# Side-chain swaps in an antibody Fv against a bacterial Ohr peroxiredoxin

A protein surface rich in charged side chains poses a chemical problem: water already satisfies those groups, so a binder must replace the hydrogen bonds it displaces while finding enough surface to pack against. The target here is a bacterial peroxiredoxin of the Ohr subfamily, and the binder is an antibody Fv. All structures and outcomes below are computed predictions, and none comes from an experiment.

Target sequence: MSDSLYTASVSVTHGRGGTARSDDGKLDVTLAPPAALGGDGAGTNPEQLFAAGFAACYLSALGAVARRARTKLPELSATSHVDLRRADDGGFELAVDIVVTVPADSVGQVRPLLAEAEKTCPYSRATRGNINVSIDVRGS

Starting Fv: VH: EVQLVESGGGLVKPGGSLKLSCTASGFSLSEYHMSWVRQTPEKRLEWVAFIRRIEGSTYYPDTVKGRFTISRDNAENTLYLQMSSLKSEDTAIYYCARDHKKSLKYWGLGTTLTVSS VL: DIQMTQSPSSLSASLGGRVTITCKASQDINNYLAWYQHKPGKGPRLLIHYASRLQPGIPSRFSGSGSGRDYSFSISNLEPEDVATYYCLQGYEDLSFGAGTKLELK

Structure prediction before any mutation:
């Protein structure tokens, strides 16, 4: 038995060339293919939306793991790289690299926590075993 | 078609240096994490170097850390392993391999390094 | 440093038979476990990733299972081309291989 805690609802028109709008209006963006895919770049795209969601979710999980391990960290930031690539079967798939940035003196405390955060992050759990996901930490 | 071709192996005396090359075709080296793995004379497989695709961060096991350096030249589509302070236990067949979902799917045929006095 | 204990180190089995090889990790590796076939003069061949996911083009008589620290690999209906050395690999933290299992027929 699973319990639902929250449901986000987003309406999308015209695919990569349209709009995406949440029921509560908090997400309201224009979609357009980037120049690398032949578009005019006048909007966001599914890869950017996935990158933002994954990074935010992972940082939240990392913060929770750090608190449980009694590691007190300043604000964490991350850069998420989401690659759209051709899969071995000829279809398309994603690959993800996330780089977490912490103060240089905190890298040694945070690096051991990355794997535990990956176990608990919902985006990591959703992608586990299916696509490349690589997560690293560096000092600012 | 994905291909990896290693070269640069040979005979080296202990304490010496050697640089291995791995030329990739069928894909861009900059798009994938890459590894060097060696097979010892005892037929054990050992990972010896890893480079991430985005930042180029590198990782090594303690057995070679400080002695081996992985690097790449994206313009030549070639991966390198610079080895120094070589020991007899570094004798092995060296493979380059491409990451595939935290495993290694595409491998070359290997190049042999022999370290003996 | 995650250690992989692979067993047996060698085995001999009849054509058409079934064999099972195991790998035990020194810690939970969250199913990041791959199985390879290696023949002399060639690079290792990836058979299974993520503990149980068969690579495209690999016959279904190869299978993998397990979780946590304990993983198994099986070949059914053994064929002559299955004579090889088999390795497990964990990709959870760094990379480490099992010591290998040499498979021979008869």

Numbering runs sequentially along each chain, without an antibody scheme, and binder residues are marked heavy or light. Each mutant is built on the running best and compared with it. The starting Fv serves first, although it has no reliably predicted position on the target.

## Heavy R52M/Y59R and light Y32F

Heavy R52 and Y59 lie in CDR-H2 and light Y32 in CDR-L1, with no contacts yet assignable. The model's output for these swaps is impaired binding. The mutant also fails to settle on the target, so contacts offer no explanation.

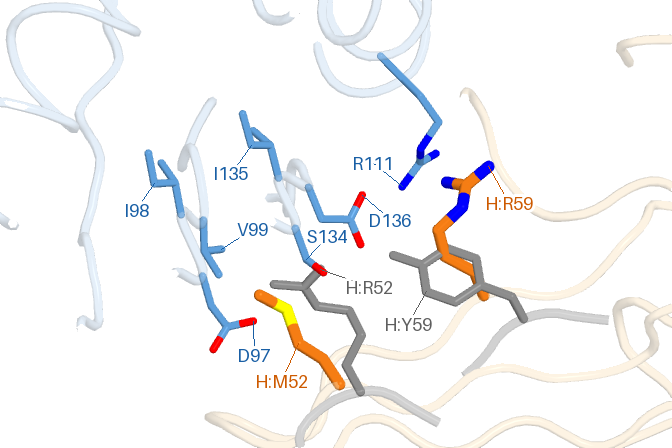
Heavy R52M/Y59R near target D97, R111 and S134–D136, with old side chains gray, new ones orange and target residues blue. In every panel, a dashed line is a polar contact in that particular model; the discussion ignores those that don't recur across predictions.

## Heavy E31V/H33N/R52Y

These swaps alter two CDR-H1 residues and revisit heavy R52, all without defined partners. Per the model, they probably boost affinity, and the mutant becomes the running best.

A defined complex emerges. Heavy Y52 lies against target S134, I135 and D136 and hydrogen-bonds to the I135 backbone. Heavy V31 bonds through its backbone to target R85, while heavy N33 grazes target D97 and S134. Tyrosine plausibly suits this strand by pairing a flat ring with a hydroxyl, though its share of the gain is not isolated.

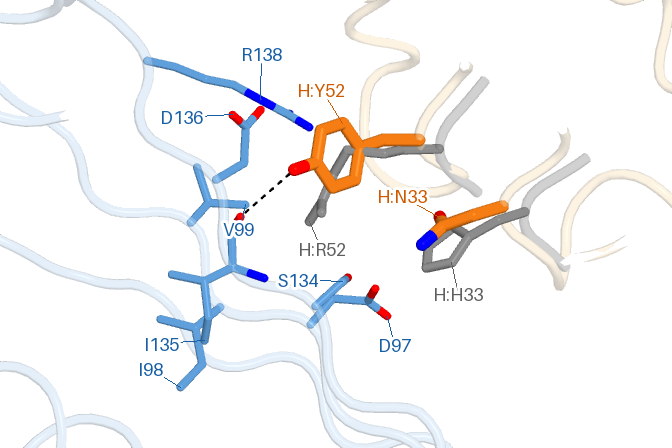
Heavy H33N/R52Y beside target D97–V99, S134–D136 and R138.

## Heavy K102F and light Y32V/Y92N

Heavy K102, in CDR-H3, forms a salt bridge with target E118 and bonds to the target V133 backbone. Light Y32 rests on target R128, and light Y92, in CDR-L3, on target A115. The predicted outcome for target engagement is a large loss.

No dependable placement remains. Phenylalanine can make neither of the lysine's polar interactions, and both light swaps remove rings, so several losses may add up.

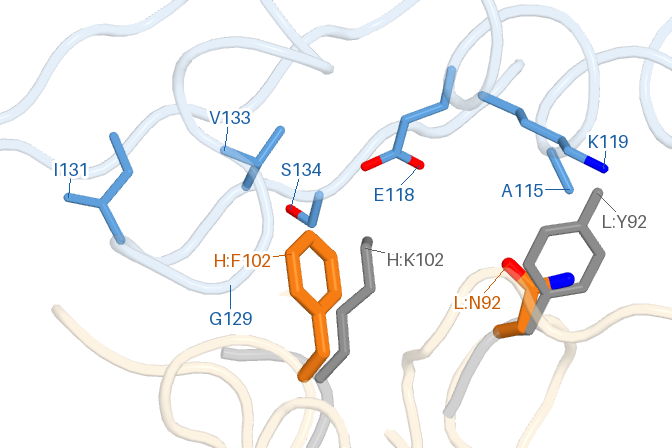
Heavy K102F and light Y92N, overlaid on the earlier pose, with target A115, E118, K119 and V133.

## Heavy R53L/S57Q and light Y50H

Heavy R53 packs and pairs with target D97, despite the nearby positive charge of target R85. Heavy S57 hydrogen-bonds to target D136 and R138. Light Y50, in CDR-L2, covers target R128 and G129 and bonds to R128. The mutant shows sharply reduced predicted binding.

Its position becomes uncertain. Leucine relieves the like-charge contact but forfeits the salt bridge, and the other swaps probably misplace hydrogen-bonding groups.

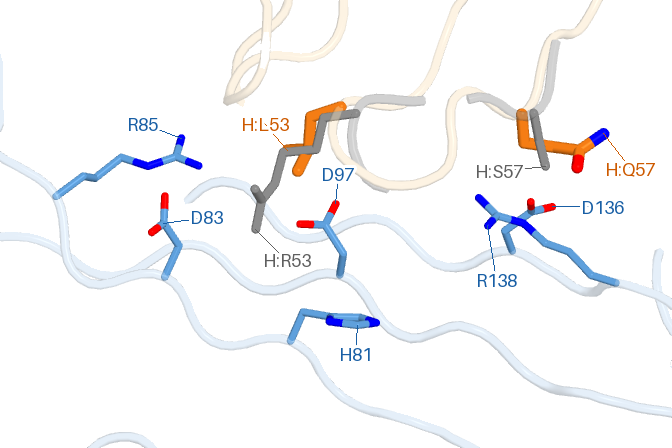
Heavy R53L/S57Q, overlaid on the earlier pose, with target D83, R85, D97, D136 and R138.

## Heavy I54W/H100R and light Y92S

Heavy I54 nestles against target H81 and D97, and its backbone bonds to target R138. Heavy H100 skims target N132, and light Y92 touches target A115. In the prediction, these swaps strongly destabilize the complex.

No clear binding mode survives. Tryptophan may be too bulky for the isoleucine's place, while serine offers little of the tyrosine's surface.

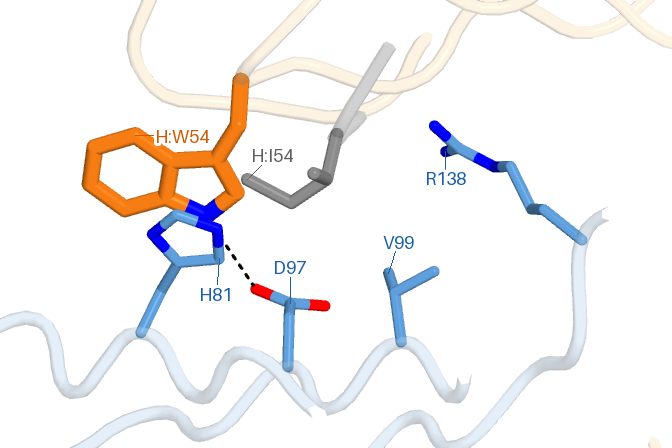
Heavy I54W beside target H81, D97, V99 and R138.

## Heavy Y52L/Y59F and light Y32W

Heavy Y52 holds the target strand around I135, heavy Y59 packs and hydrogen-bonds with target R111 and D136, and light Y32 meets target R128. The model's output is severely impaired binding.

The Fv again lacks a settled position. Losing the heavy Y52 ring and hydroxyl is a plausible cause, but the other swaps cannot be excluded.

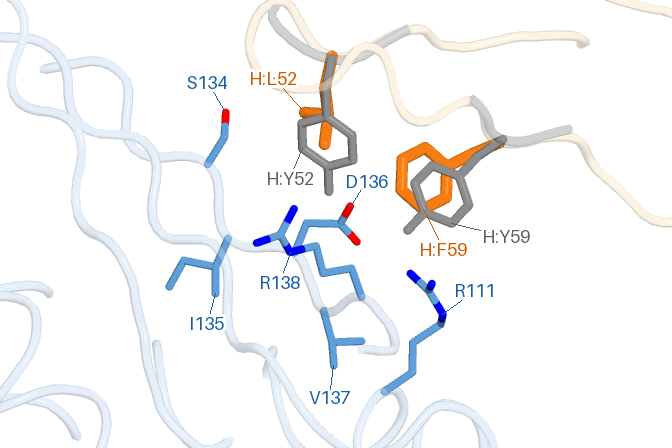
Heavy Y52L/Y59F with target R111 and S134–R138.

## Heavy V31E/E55L/Y59L

Heavy V31 bonds through its backbone to target R85, heavy E55 packs and forms a salt bridge with target R138, and heavy Y59 engages target R111 and D136. Per the model, these swaps probably raise affinity, and they are carried forward.

The restored heavy E31 keeps the backbone bond, which needs no particular side chain. Heavy L55 and L59 pack against target R138 and R111, respectively, suggesting that these arginines accept nonpolar partners in place of polar bonds. Heavy Y52 slips off target S134, but light Y92 gains a hydrogen bond to target E116 and contact with K119, so some benefit may be indirect.

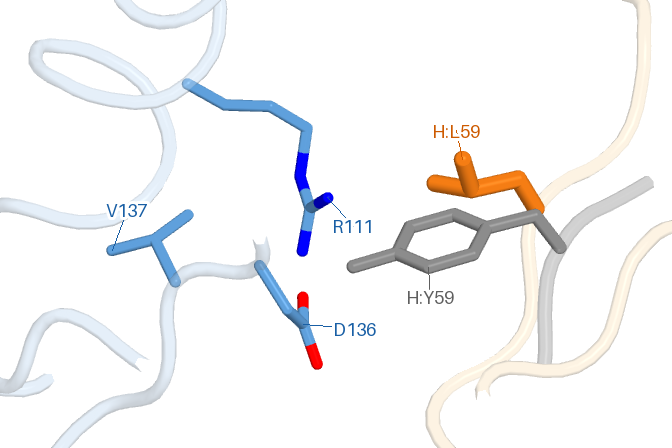
Heavy Y59L beside target R111, D136 and V137.

## Heavy Y32Q/Y106E and light N30M

Heavy Y32 leans on target R85, and heavy Y106 brushes target D88. Light N30 touches target K119 and R128 and hydrogen-bonds to the latter. The computed outcome for engagement is a loss.

Heavy Q32 only grazes target R85 and N132, and heavy E106 has no lasting partner. Light M30 keeps the packing without the bond. Light Y92 gains a bond to the target A115 backbone, but light D28, H49 and Y50 lose polar contacts, suggesting a loosened light-chain network.

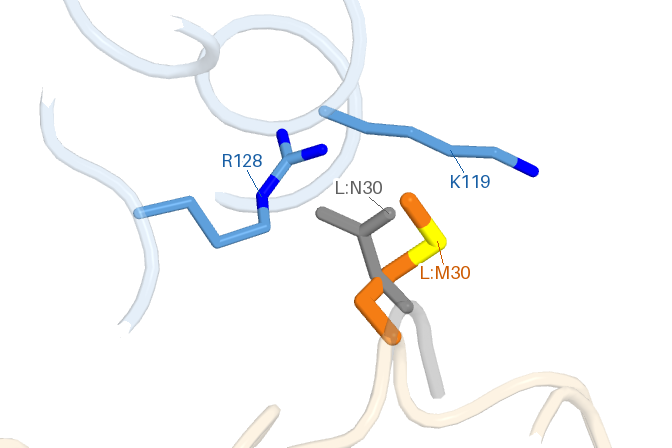
Light N30M with target K119 and R128.

## Heavy Y106N and light D28W/Y92T

Heavy Y106 is marginal at target D88, light D28 pairs with target K119, and light Y92 spans target A115, E116 and K119. The mutant shows reduced predicted binding.

Heavy N106 and light T92 make no persistent contact, light W28 scarcely reaches target K119, and light Y50 loses its bond to target R128. Tryptophan cannot replace the charge pair, and threonine is probably too short to reach the helix.

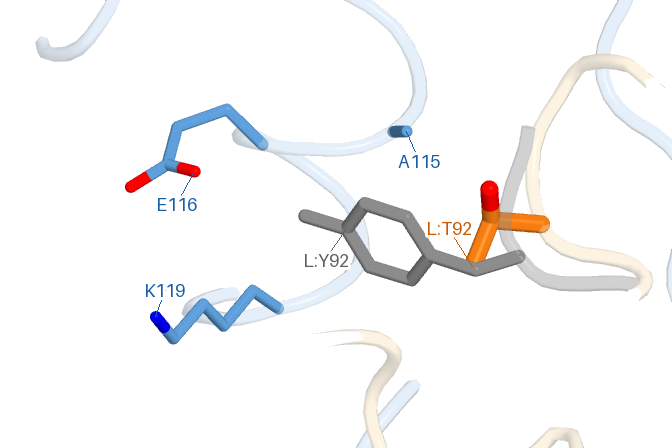
Light Y92T beside target A115, E116 and K119.

## Heavy Y52R/S57K and light Y50P

Heavy Y52 bonds to the target I135 backbone, heavy S57 to target D136, and light Y50 to target R128. These swaps are predicted to destabilize the complex greatly.

The mutant cannot be placed reliably. Positive charge near target D136 apparently fails to compensate for three lost hydroxyls, and proline may also distort CDR-L2.

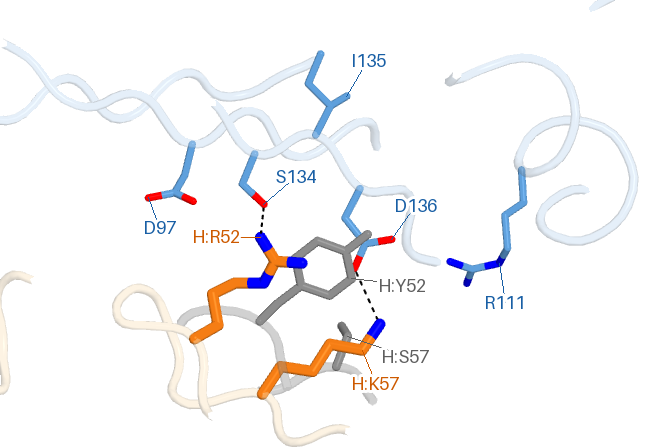
Heavy Y52R/S57K near target D97, R111 and S134–D136.

## Heavy K101F and light Y50L/Y92H

Heavy K101 lies along target N130 and I131, bonding to the N130 backbone and, through its own backbone, to N132. Light Y50 covers target R128 and G129, and light Y92 spans the helix at target A115, E116 and K119. The model's output is greatly impaired binding.

Heavy F101 spreads across target G129–N132 but loses the N130 bond. Light L50 barely reaches the loop, and light H92 retains only target A115. Broader packing at one position seemingly cannot repay the lost hydrogen bonds and tyrosine contacts.

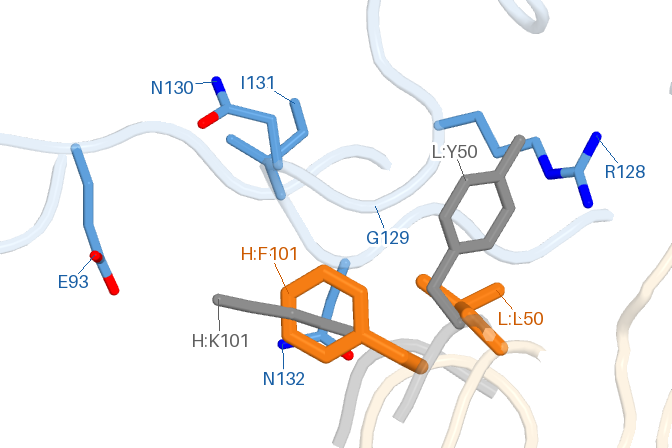
Heavy K101F and light Y50L with target E93 and R128–N132.

## Heavy Y52L/H100Y and light N30I

Heavy Y52 engages target I135 and D136, heavy H100 skims target D88 and N132, and light N30 meets target K119 and R128. Per the model, these swaps probably lower affinity.

Heavy L52 keeps only target D136, and heavy Y100 remains peripheral. Light I30 packs without bonding to target R128, and light Y50 loses its bond there too. Both aliphatic replacements lack a polar tip, which likely contributes.

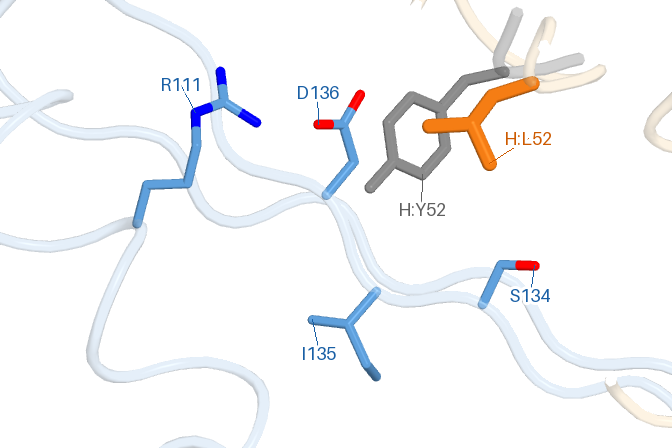
Heavy Y52L beside target R111 and S134–D136.

## Heavy L29F/N33A/Y52R

Heavy L29 has no regular target partner, heavy N33 now hydrogen-bonds to target S134, and heavy Y52 bonds to the target I135 backbone. The predicted outcome for engagement is a large loss.

Neither heavy F29 nor A33 holds the target. Heavy R52 forms a salt bridge with target D136 and bonds to S134, but abandons I135. Heavy K102 loses its bond to target V133, and heavy L59 leaves target R111. Despite new polar contacts elsewhere, the fit along the strand appears poorer.

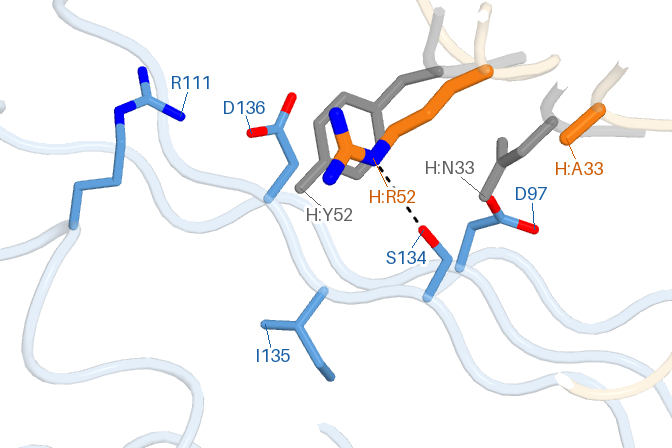
Heavy N33A/Y52R with target D97, R111 and S134–D136.

## Heavy I54L and light D28P/Y92R

Heavy I54 fits against target H81, D97 and V99, light D28 pairs with target K119, and light Y92 contacts target A115, E116 and K119. The mutant shows weaker modelled binding.

Heavy L54 retains only target H81, suggesting that branching matters, and light P28 disengages. Light R92 keeps target A115 and gains a salt bridge to E116. Light N30 and Y32 now bond to target E118, but heavy K102 loses its bridge there, and light N30 and Y50 lose their bonds to target R128. The new pairings may simply displace better ones.

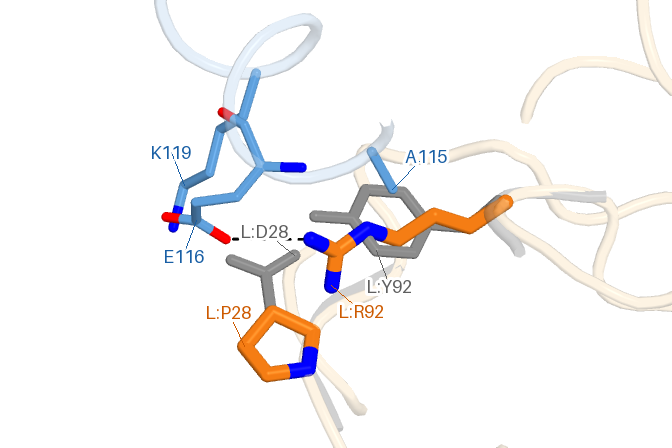
Light D28P/Y92R beside target A115, E116 and K119.

## Heavy N33A/Y52R and light N30H

Heavy N33 bonds to target S134, heavy Y52 to the target I135 backbone, and light N30 to target R128. These swaps are computed to destabilize the complex substantially.

Heavy A33 is again idle, heavy R52 merely packs against target D136, and light H30 keeps only target K119. The contacts with target R111 and V133 vanish as in heavy L29F/N33A/Y52R, which implicates the shared pair of swaps without separating them.

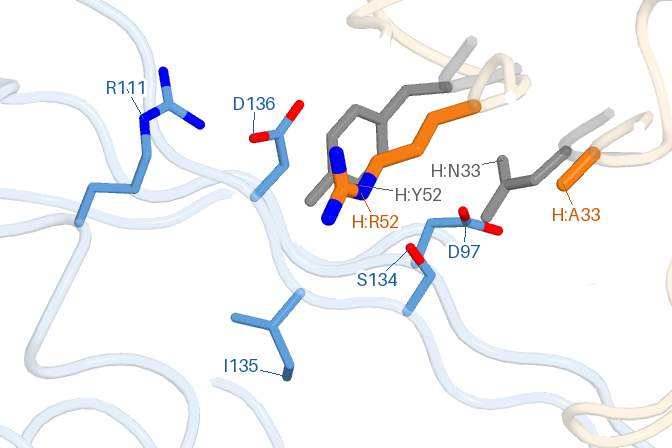
Heavy N33A/Y52R near target D97, R111 and S134–D136.

## Heavy K102R and light N31G/G91A

Heavy K102 links target E118 to the target V133 backbone, while light N31 and G91 have no consistent target contact. The model's output is improved binding, and the mutant becomes the running best.

Heavy R102 preserves both interactions, the new light residues stay off the target, and light H49, in the framework, gains packing against target G129. Arginine may span its partners more comfortably, or the light swaps may adjust loop shape. The contacts do not settle which.

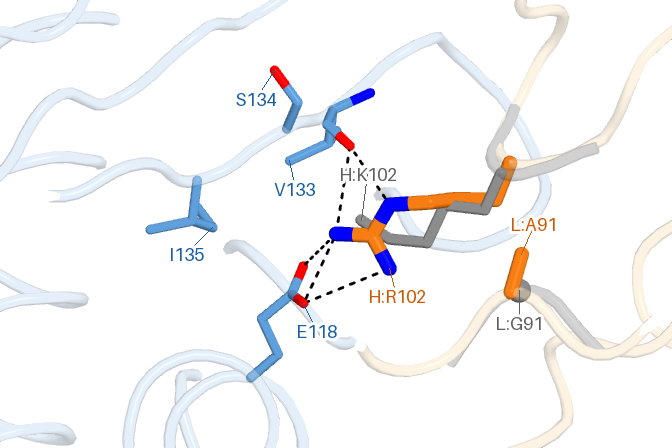
Heavy K102R and light G91A with target E118 and V133–I135.

## Heavy N33G and light Y50K/Y92L

Heavy N33 bonds to target S134, and light Y50 bonds to target R128 and covers G129. Light Y92 packs against target A115 and K119 and bonds to both the side chain and backbone of E116. Per the model, these swaps probably lower affinity sharply.

No defined complex remains. Glycine and leucine remove hydrogen-bonding groups, while lysine may be repelled by target R128.

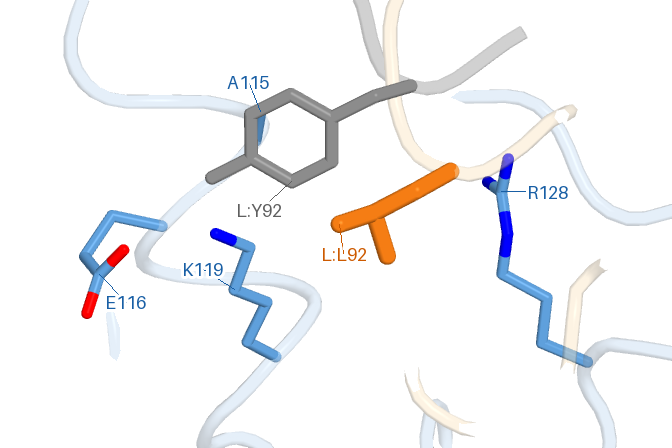
Light Y92L beside target A115, E116, K119 and R128.

## The resulting Fv and what this target favors

The best design overall carries heavy H33N/R52Y/E55L/Y59L/K102R and light N31G/G91A. Its predicted binding is far better than that of the start, and its interface is modelled with confidence.

Final Fv: VH: EVQLVESGGGLVKPGGSLKLSCTASGFSLSEYNMSWVRQTPEKRLEWVAFIYRILGSTLYPDTVKGRFTISRDNAENTLYLQMSSLKSEDTAIYYCARDHKRSLKYWGLGTTLTVSS VL: DIQMTQSPSSLSASLGGRVTITCKASQDINGYLAWYQHKPGKGPRLLIHYASRLQPGIPSRFSGSGSGRDYSFSISNLEPEDVATYYCLQAYEDLSFGAGTKLELK

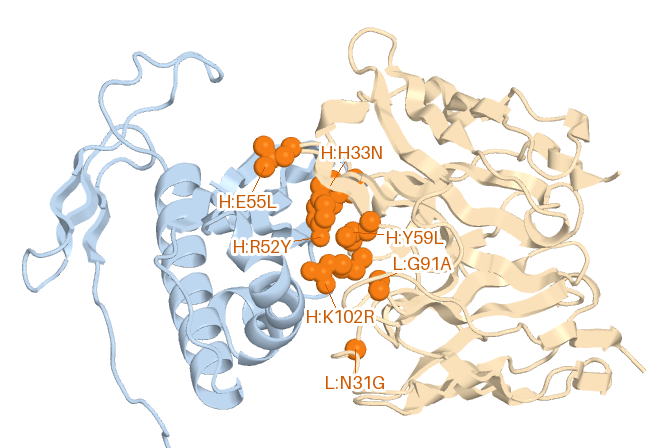
The whole final complex, with the target pale blue, the binder pale orange and side chains that differ from the start as orange spheres.

On the target strands, the predictions favor tyrosine at heavy 52, reaching the target I135 backbone, flanked by small polar residues: heavy N33 at target S134 and heavy S57 at target D136. Heavy I54 supplies branched packing at target H81, D97 and V99. Leucines at heavy 55 and 59 suit target R138 and R111, and heavy Y32 packs against target R85.

Positive side chains are favored where they meet acids or backbone: heavy R53 at target D83 and D97, heavy K101 at target N130, heavy R102 at target E118 and V133, and heavy K105 at target D88. The light chain contributes an acid, D28, for target K119, tyrosine at 92 for the helix, and N30, Y32, H49, Y50 and R53 around the target R128–G129 loop.

The predictions argue against replacing heavy Y52, light Y50 or light Y92, stripping the amide from heavy N33 or light N30, and trading the CDR-H3 lysines for phenylalanine. A new salt bridge is no guarantee of gain when it costs packing or backbone hydrogen bonds. Because every mutant combines swaps, each single-position preference remains an inference.